Antibody Fv variants against Meloidogyne tubulin-specific chaperone A

The target was tubulin-specific chaperone A from Meloidogyne: MSEKDLKIKTGVLKRYVQEANSYKTEVQKQSSKINSLKESQEPDEYMIKKAGEVLQESKQMFSLASKNVQKARLELESLLTSYGEEKNDELKTNAQQMIQKALEFENNNAA

The starting Fv, numbered sequentially along each chain: VH: QVQLVQSGAEVKKPGSSVKVSCKASGGTSTKNIIHWVRQAPGQGLEWIGRINIDYGNTNYNQKFKGRATITADKSTSTAYMELSSLRSEDTAVYYCARVLGLRDGPREYWGQGTLVTVSS VL: QIQLTQSPSSLSASVGDRVTITCSASSSVTLIYWYQQKPGKAPKAWIYYTKFLQSGVPSRFSGSGSGTDYTLTISSLQPEDFATYYCQQNLNLPYTFGGGTKVEIK

The predicted pose of the binder on its target:
């Protein structure tokens, strides 16, 4: 039971970090696209407005994904603290590694 | 504000027992785990065991299994560590510690320490 | 149980020096925690998850490492850094500490 939960929540955290990083990349790409549209010889205000709407959606998705990372990290930390196995095993190792990676993501993207 | 307050110093004879208390206050963590660690004079730190105050489940360092008993009173948020069959080498400062999971990372708080002296 | 060996056991250095303390595990661990302890005081959590500084820890401190080998570095030693530093692992029960490294200011 607790071993299954540990494996599942480690996987969930991993997927959320991957998802959040994908949205971060999308935000960066959309920001670059808007700059390119503004720097064209004859800027199209309609296209700039439409690209701005896509950027705002991407920022919202990144914000939601980042909140999911934090929530999933806290849940995994809680489960790992209660994990009572006396020997080193792969599940505990993977959970600790994923927690470190998630917190690194949160710290880099909070500022 | 999180605070851990331990019971006062004790002088014990070999073969007797000691029970140290650790009252936790403050914090809104989802974890309520208290660790016990000791430090003999001039020596390093040694983990004794832990308890989840809410559920009562424990883990012990096998070195102390059979002699150490860690308990808790959930209604007072107080953990206890009892060490039996005391020997002179059990002379140490005994600490409790609590780890809280916070949004910006874990925080760890320690009690002030309880000196236990075992002498004839 | 996982044994942690700290090196050096003590050192003496001047204000402004770069100081490096090592922690070697008898088998691979995932994370190391560092504690600072001053005489007569309880230990303070100093570095968690190998590299993250606890609140209030000066930026001259850093942690790094993986597997069996971990370090704590003070980039420019200050008088208030006089203390004993301990590493700790919590991958396997029992949780274990290194033997400590005493840092003395010349």

None of these antibodies was made or assayed; all structures and effects on binding are predictions.

Heavy-chain R50Y with light-chain F52G gave a far poorer predicted binder than the starting sequence. Heavy-chain R50 in CDR-H2 had hydrogen-bonded to the backbone of target T81 and Y83, and light-chain F52 in CDR-L2 had rested on target Q100, L103 and E104. The mutant could not be placed reliably. Losing either the arginine's hydrogen bonds or the ring's packing surface could have been responsible. The start remained the parent sequence.

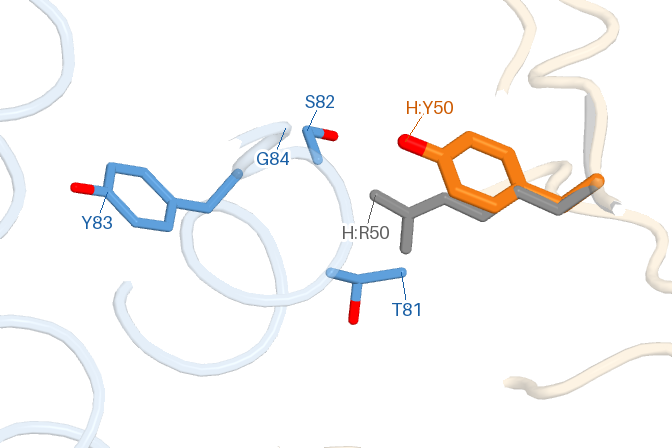
Heavy-chain R50Y overlaid on the parent pose, with the old side chain gray, the new one orange and target T81, S82, Y83 and G84 blue. Dashes in these pictures mark polar contacts in a single prediction; only those that persist from model to model count as bonds in the text.

Predicted affinity fell steeply with light-chain F52E/N90T, and no dependable complex emerged. In the parent sequence, light-chain N90 in CDR-L3 had hydrogen-bonded to target Q96 and, through its backbone, to target K92. The shorter threonine might not have reached Q96, while glutamate at position 52 would put a negative charge beside target L103 and the acidic E104. Neither change was kept.

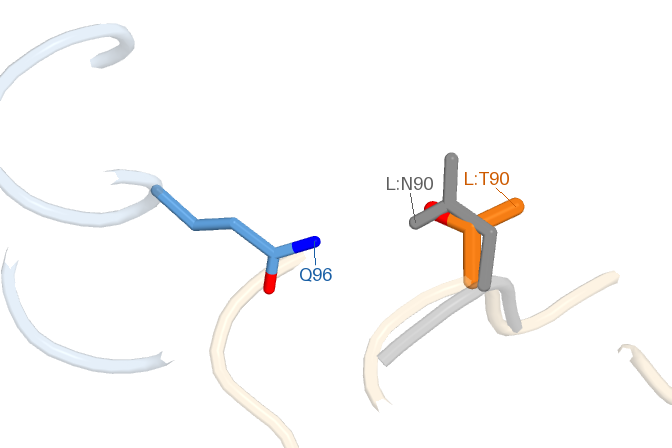
Light-chain N90T superimposed on the parent pose beside target Q96.

The mutant carrying heavy-chain K31D and light-chain N92S was expected to be a weaker binder and was set aside. Heavy-chain K31 in CDR-H1 had lain against target S78 and T81, and light-chain N92 in CDR-L3 against target K87. Both replacements were shorter and may have fallen short of these partners, although the new pose was too uncertain to tell.

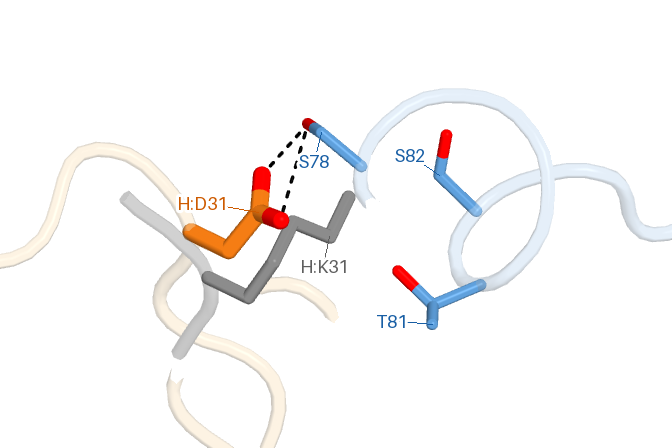
Heavy-chain K31D with target S78, T81 and S82.

Light-chain L31P/T50S was predicted to be severely damaging. Light-chain L31 in CDR-L1 had packed against target Q96 and Q100, a helical turn apart, whereas light-chain T50 had only grazed Q100. No reliable binding mode was found. Proline, which restricts the backbone and lacks leucine's reach, seemed the likelier cause, but the changes were not separated.

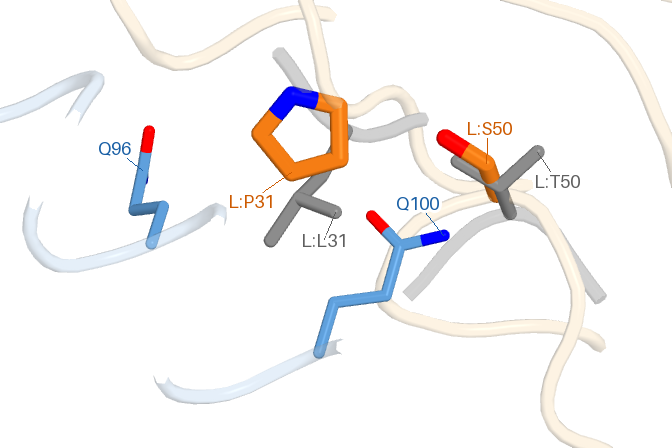
Light-chain L31P/T50S with target Q96 and Q100.

With heavy-chain Y55K and light-chain T30A, predicted affinity rose sharply. Light-chain T30 in CDR-L1 had hydrogen-bonded to target Q96 and touched Q96 and Q97; alanine gave up the bond and sat against target T93 and Q96. In CDR-L3, light-chain L91 gained contact with target T93, and light-chain N92 gained a hydrogen bond to target D89. The smaller residue may have let these loops settle closer to the helix. Heavy-chain position 55 in CDR-H2 had no persistent target contact as tyrosine or lysine, but a contribution from it could not be excluded. This mutant became the parent sequence.

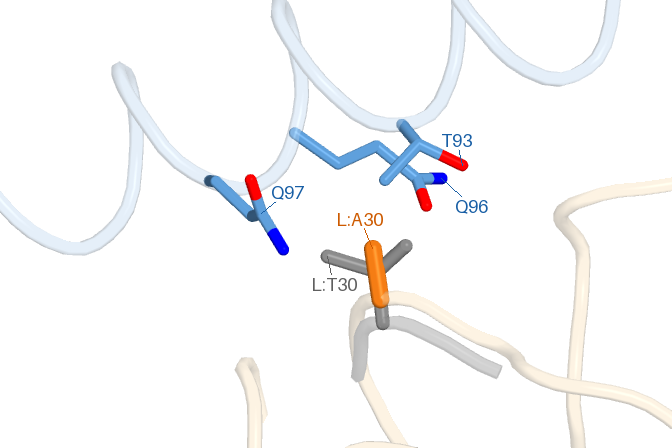
Light-chain T30A with target T93, Q96 and Q97.

Heavy-chain L102D/R107L, both in CDR-H3, was a much poorer predicted binder than the new parent sequence. Heavy-chain L102 had only brushed target R73 and L74, and heavy-chain R107 had made no lasting contact. The mutant lacked a credible pose, and the old contacts did not explain the loss. An altered loop shape or the shift toward negative charge was a possible cause.

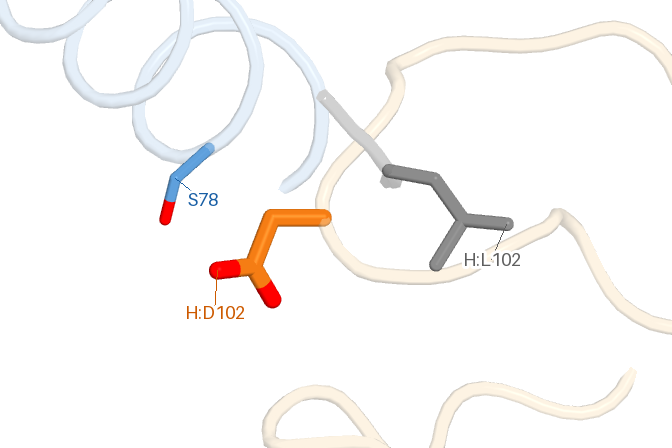
Heavy-chain L102D overlaid on the parent pose near target S78.

Predicted affinity was far lower for heavy-chain L102I with light-chain A30Y, whose position on the target remained unresolved. Light-chain A30 had fitted against target T93 and Q96, where a tyrosine ring might have been too bulky. Isoleucine preserved the hydrophobic character of heavy-chain position 102, though its branch near the backbone could have disturbed CDR-H3.

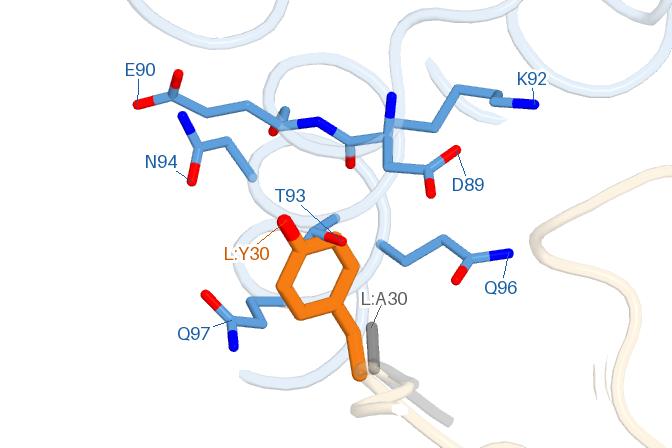
Light-chain A30Y on the parent pose, with target D89, E90, K92, T93, N94, Q96 and Q97.

Combining heavy-chain R103T with light-chain N92S was predicted to be highly damaging. Heavy-chain R103 in CDR-H3 had leaned on target Q70 and made a backbone hydrogen bond to target R73. Light-chain N92 had hydrogen-bonded to target D89 and K92 in this parent sequence. No trustworthy complex was obtained, but threonine offered less packing surface than arginine, and serine might not have spanned the partners of the asparagine amide.

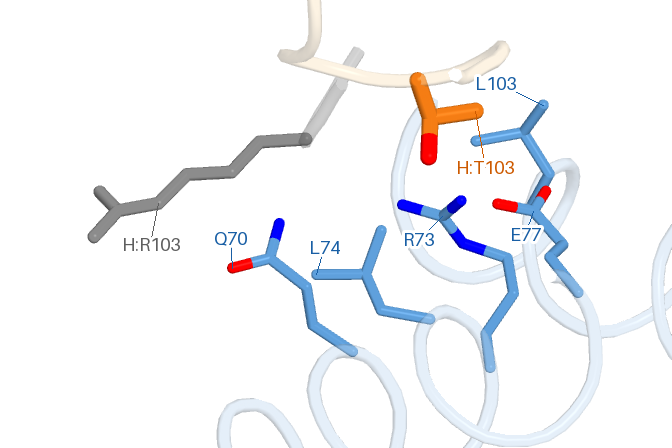
Heavy-chain R103T superimposed on the parent pose, with target Q70, R73, L74, E77 and L103.

Light-chain L31V/F52Y was expected to be a much weaker binder. Both changes were conservative, yet the mutant had no well-defined pose. Valine shortened the side chain that had met target Q96 and Q100, and tyrosine added a hydroxyl to the ring lying on target Q100, L103 and E104. The result suggested that at least one of these sites needed a close match in shape or polarity.

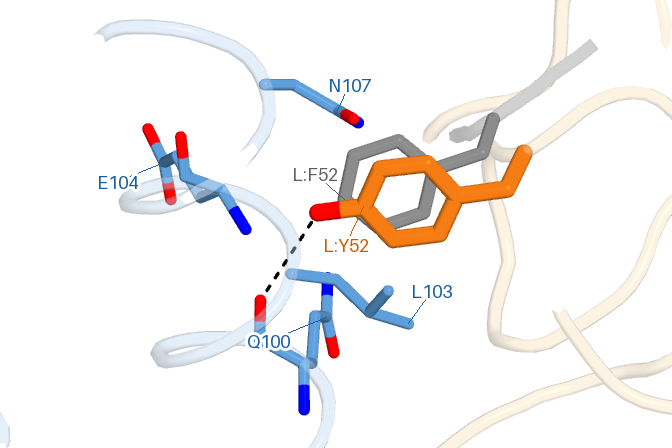
Light-chain F52Y with target Q100, L103, E104 and N107.

For heavy-chain N59Y with light-chain L31T, predicted affinity was lower. Heavy-chain Y59 in CDR-H2 packed against target G84, which asparagine had scarcely reached, but light-chain T31 only skimmed target Q96 and Q100. Light-chain Y49 lost its hydrogen bonds to target E77 and Q100, and light-chain K51 lost its packing on Q100, although light-chain F52 picked up target N107. A looser light-chain fit apparently outweighed the added contacts, and the parent sequence was retained.

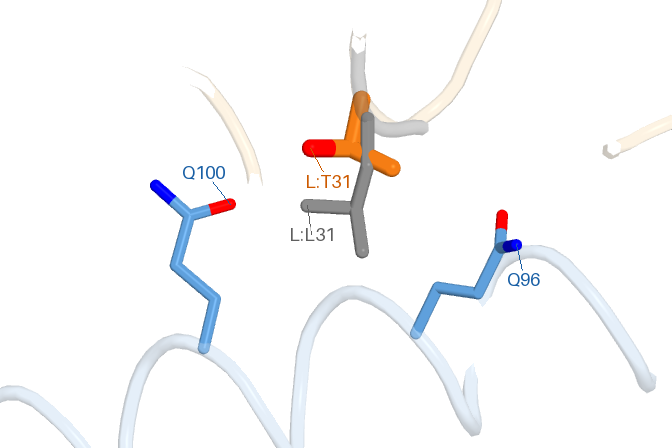
Light-chain L31T with target Q96 and Q100.

Heavy-chain N59H with light-chain L31S was a poorer predicted binder. The histidine rested on target G84, and the serine replaced leucine's packing with a hydrogen bond to target Q96. Contacts around target Q100 were rearranged: light-chain A30 gained a backbone hydrogen bond to it, light-chain Y49 exchanged its backbone bond for packing, and light-chain K51 no longer lay against it. The new polar contacts seemed not to replace the nonpolar surface of leucine, though the histidine might also have carried a cost.

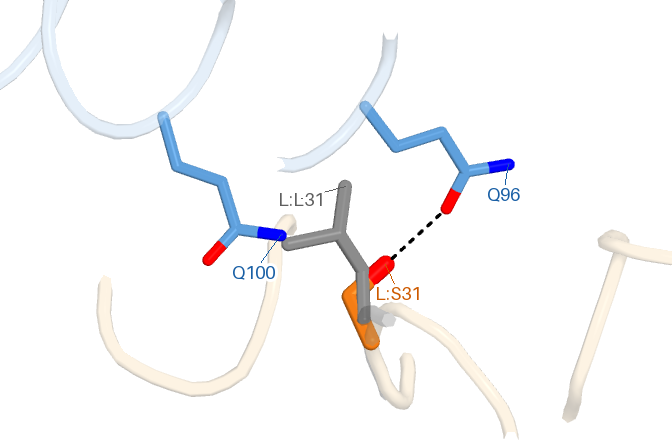
Light-chain L31S with target Q96 and Q100.

Predicted affinity dropped a long way with light-chain L31M/Y48H, and the mutant could not be positioned with confidence. Light-chain Y48, a framework residue, had contacted target L103, and the smaller, more polar histidine would probably cover that leucine less well. Methionine kept position 31 hydrophobic but traded leucine's branched shape for a flexible chain. Either change could have mattered.

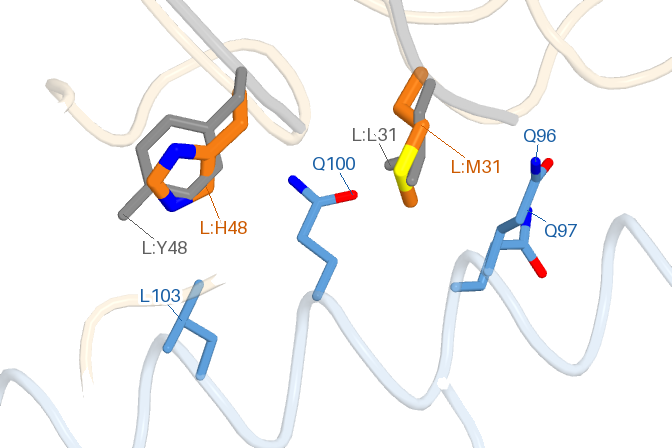
Light-chain L31M/Y48H with target Q96, Q97, Q100 and L103.

The light-chain A30P/F52Y mutant was a far poorer predicted binder, with no settled binding mode. Proline could have distorted CDR-L1 where alanine had met target T93 and Q96. However, F52Y had also accompanied a large loss when paired with light-chain L31V, so an unwelcome hydroxyl near target L103 and E104 was also plausible.

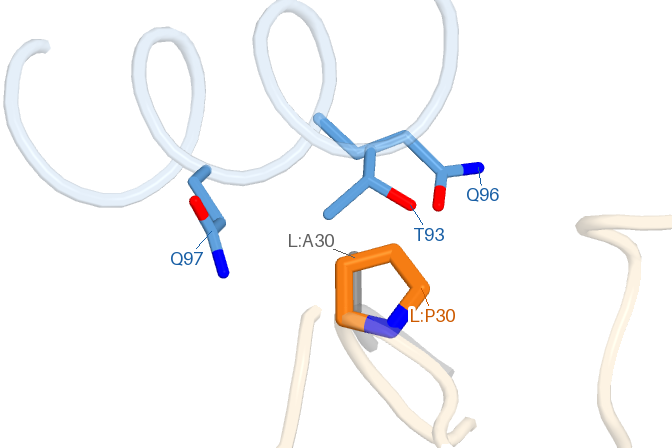
Light-chain A30P overlaid on the parent pose, with target T93, Q96 and Q97.

Heavy-chain N59D together with light-chain L31Y was predicted to be very damaging. Aspartate introduced a charge where asparagine had made only glancing contact with target G84, on a loop rich in glutamate. Tyrosine may have been too large for leucine's place against target Q96 and Q100. The modelled complex was too uncertain to distinguish repulsion from crowding.

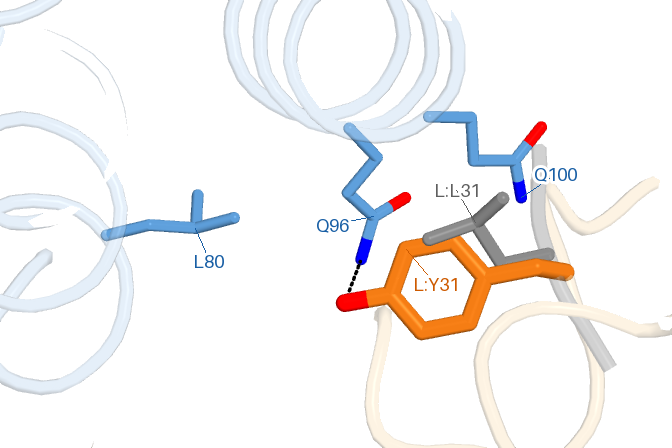
Light-chain L31Y with target L80, Q96 and Q100.

Light-chain F52S/N92Q had much lower predicted affinity and yielded no convincing pose. Serine removed the ring that had covered target Q100, L103 and E104. Glutamine retained the amide of light-chain N92 but extended it by a methylene, possibly misaligning the hydrogen bonds to target D89 and K92. The parent sequence was unchanged.

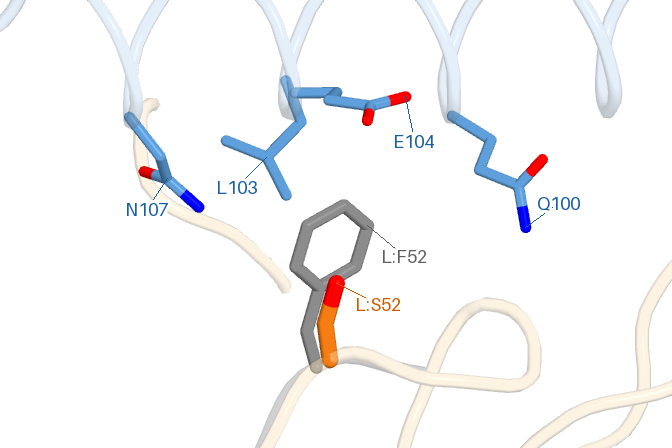
Light-chain F52S on the parent pose, with target Q100, L103, E104 and N107.

Heavy-chain I33V with light-chain N90Y was a better predicted binder, and both changes were kept. Heavy-chain V33 in CDR-H1 contacted target T81, as isoleucine had. Light-chain N90 had hydrogen-bonded to target Q96, and tyrosine held the same partner through its backbone, suggesting that the amide side chain was dispensable. These similar contacts did not explain the gain, which could not be assigned to either change alone.

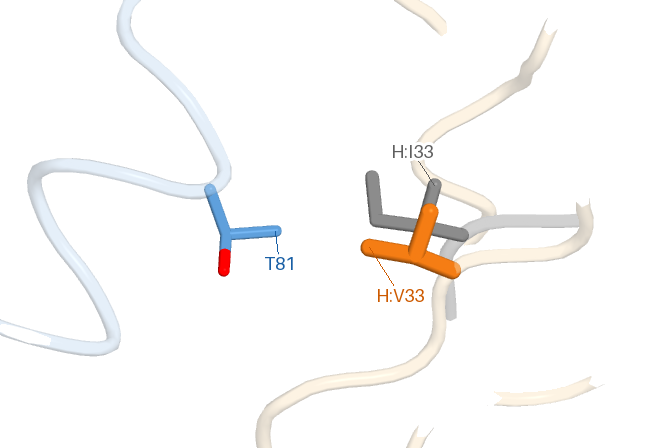
Heavy-chain I33V with target T81.

The best design overall carried heavy-chain I33V/Y55K and light-chain T30A/N90Y. It was expected to be a far stronger binder than the start, and in its confidently modelled interface heavy-chain K55 hydrogen-bonded to target S82. Its sequence was: VH: QVQLVQSGAEVKKPGSSVKVSCKASGGTSTKNVIHWVRQAPGQGLEWIGRINIDKGNTNYNQKFKGRATITADKSTSTAYMELSSLRSEDTAVYYCARVLGLRDGPREYWGQGTLVTVSS VL: QIQLTQSPSSLSASVGDRVTITCSASSSVALIYWYQQKPGKAPKAWIYYTKFLQSGVPSRFSGSGSGTDYTLTISSLQPEDFATYYCQQYLNLPYTFGGGTKVEIK

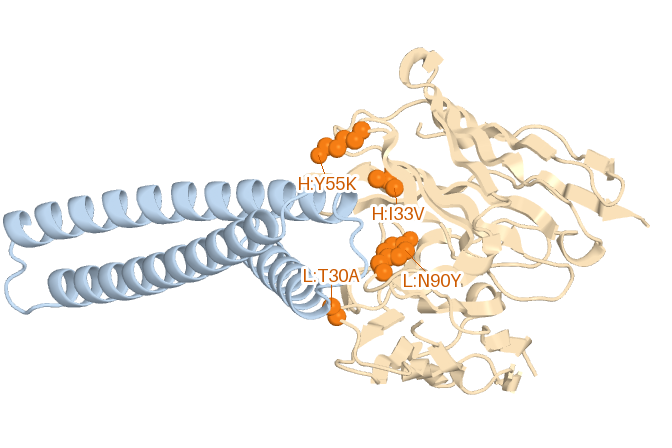
The whole final complex, with the target pale blue, the binder pale orange and side chains that differ from the start as orange spheres.

Taken together, the predictions favored a light chain fitted closely along the target helix from D89 to E104. The preferred light-chain residues were a small alanine at 30 against target T93 and Q96, leucine at 31 against target Q96 and Q100, and aromatic Y48, Y49 and F52 around target L103. Polar contacts surrounded this packing: light-chain Y49 bonded to target E77, light-chain K51 formed a salt bridge with target E104, light-chain N92 bonded to target D89, and the backbones of light-chain Y90 and L91 held target Q96 and K92. On the heavy chain, the favored design had a compact hydrophobic V33 and a hydrogen-bonding R50 at target T81, with the long side chains of heavy-chain K55 and R103 reaching target S82 and Q70, respectively.

The predictions disfavored every mutant that replaced light-chain L31, F52 or N92, even conservatively, and those with tyrosine or proline at light-chain position 30. They also went against mutants that gave up heavy-chain R50, L102 or R103, or light-chain Y48, and extra contact at target G84 did not rescue a mutant lacking light-chain L31. Because the changes always came in pairs, these preferences were inferences, best supported where several different mutants agreed.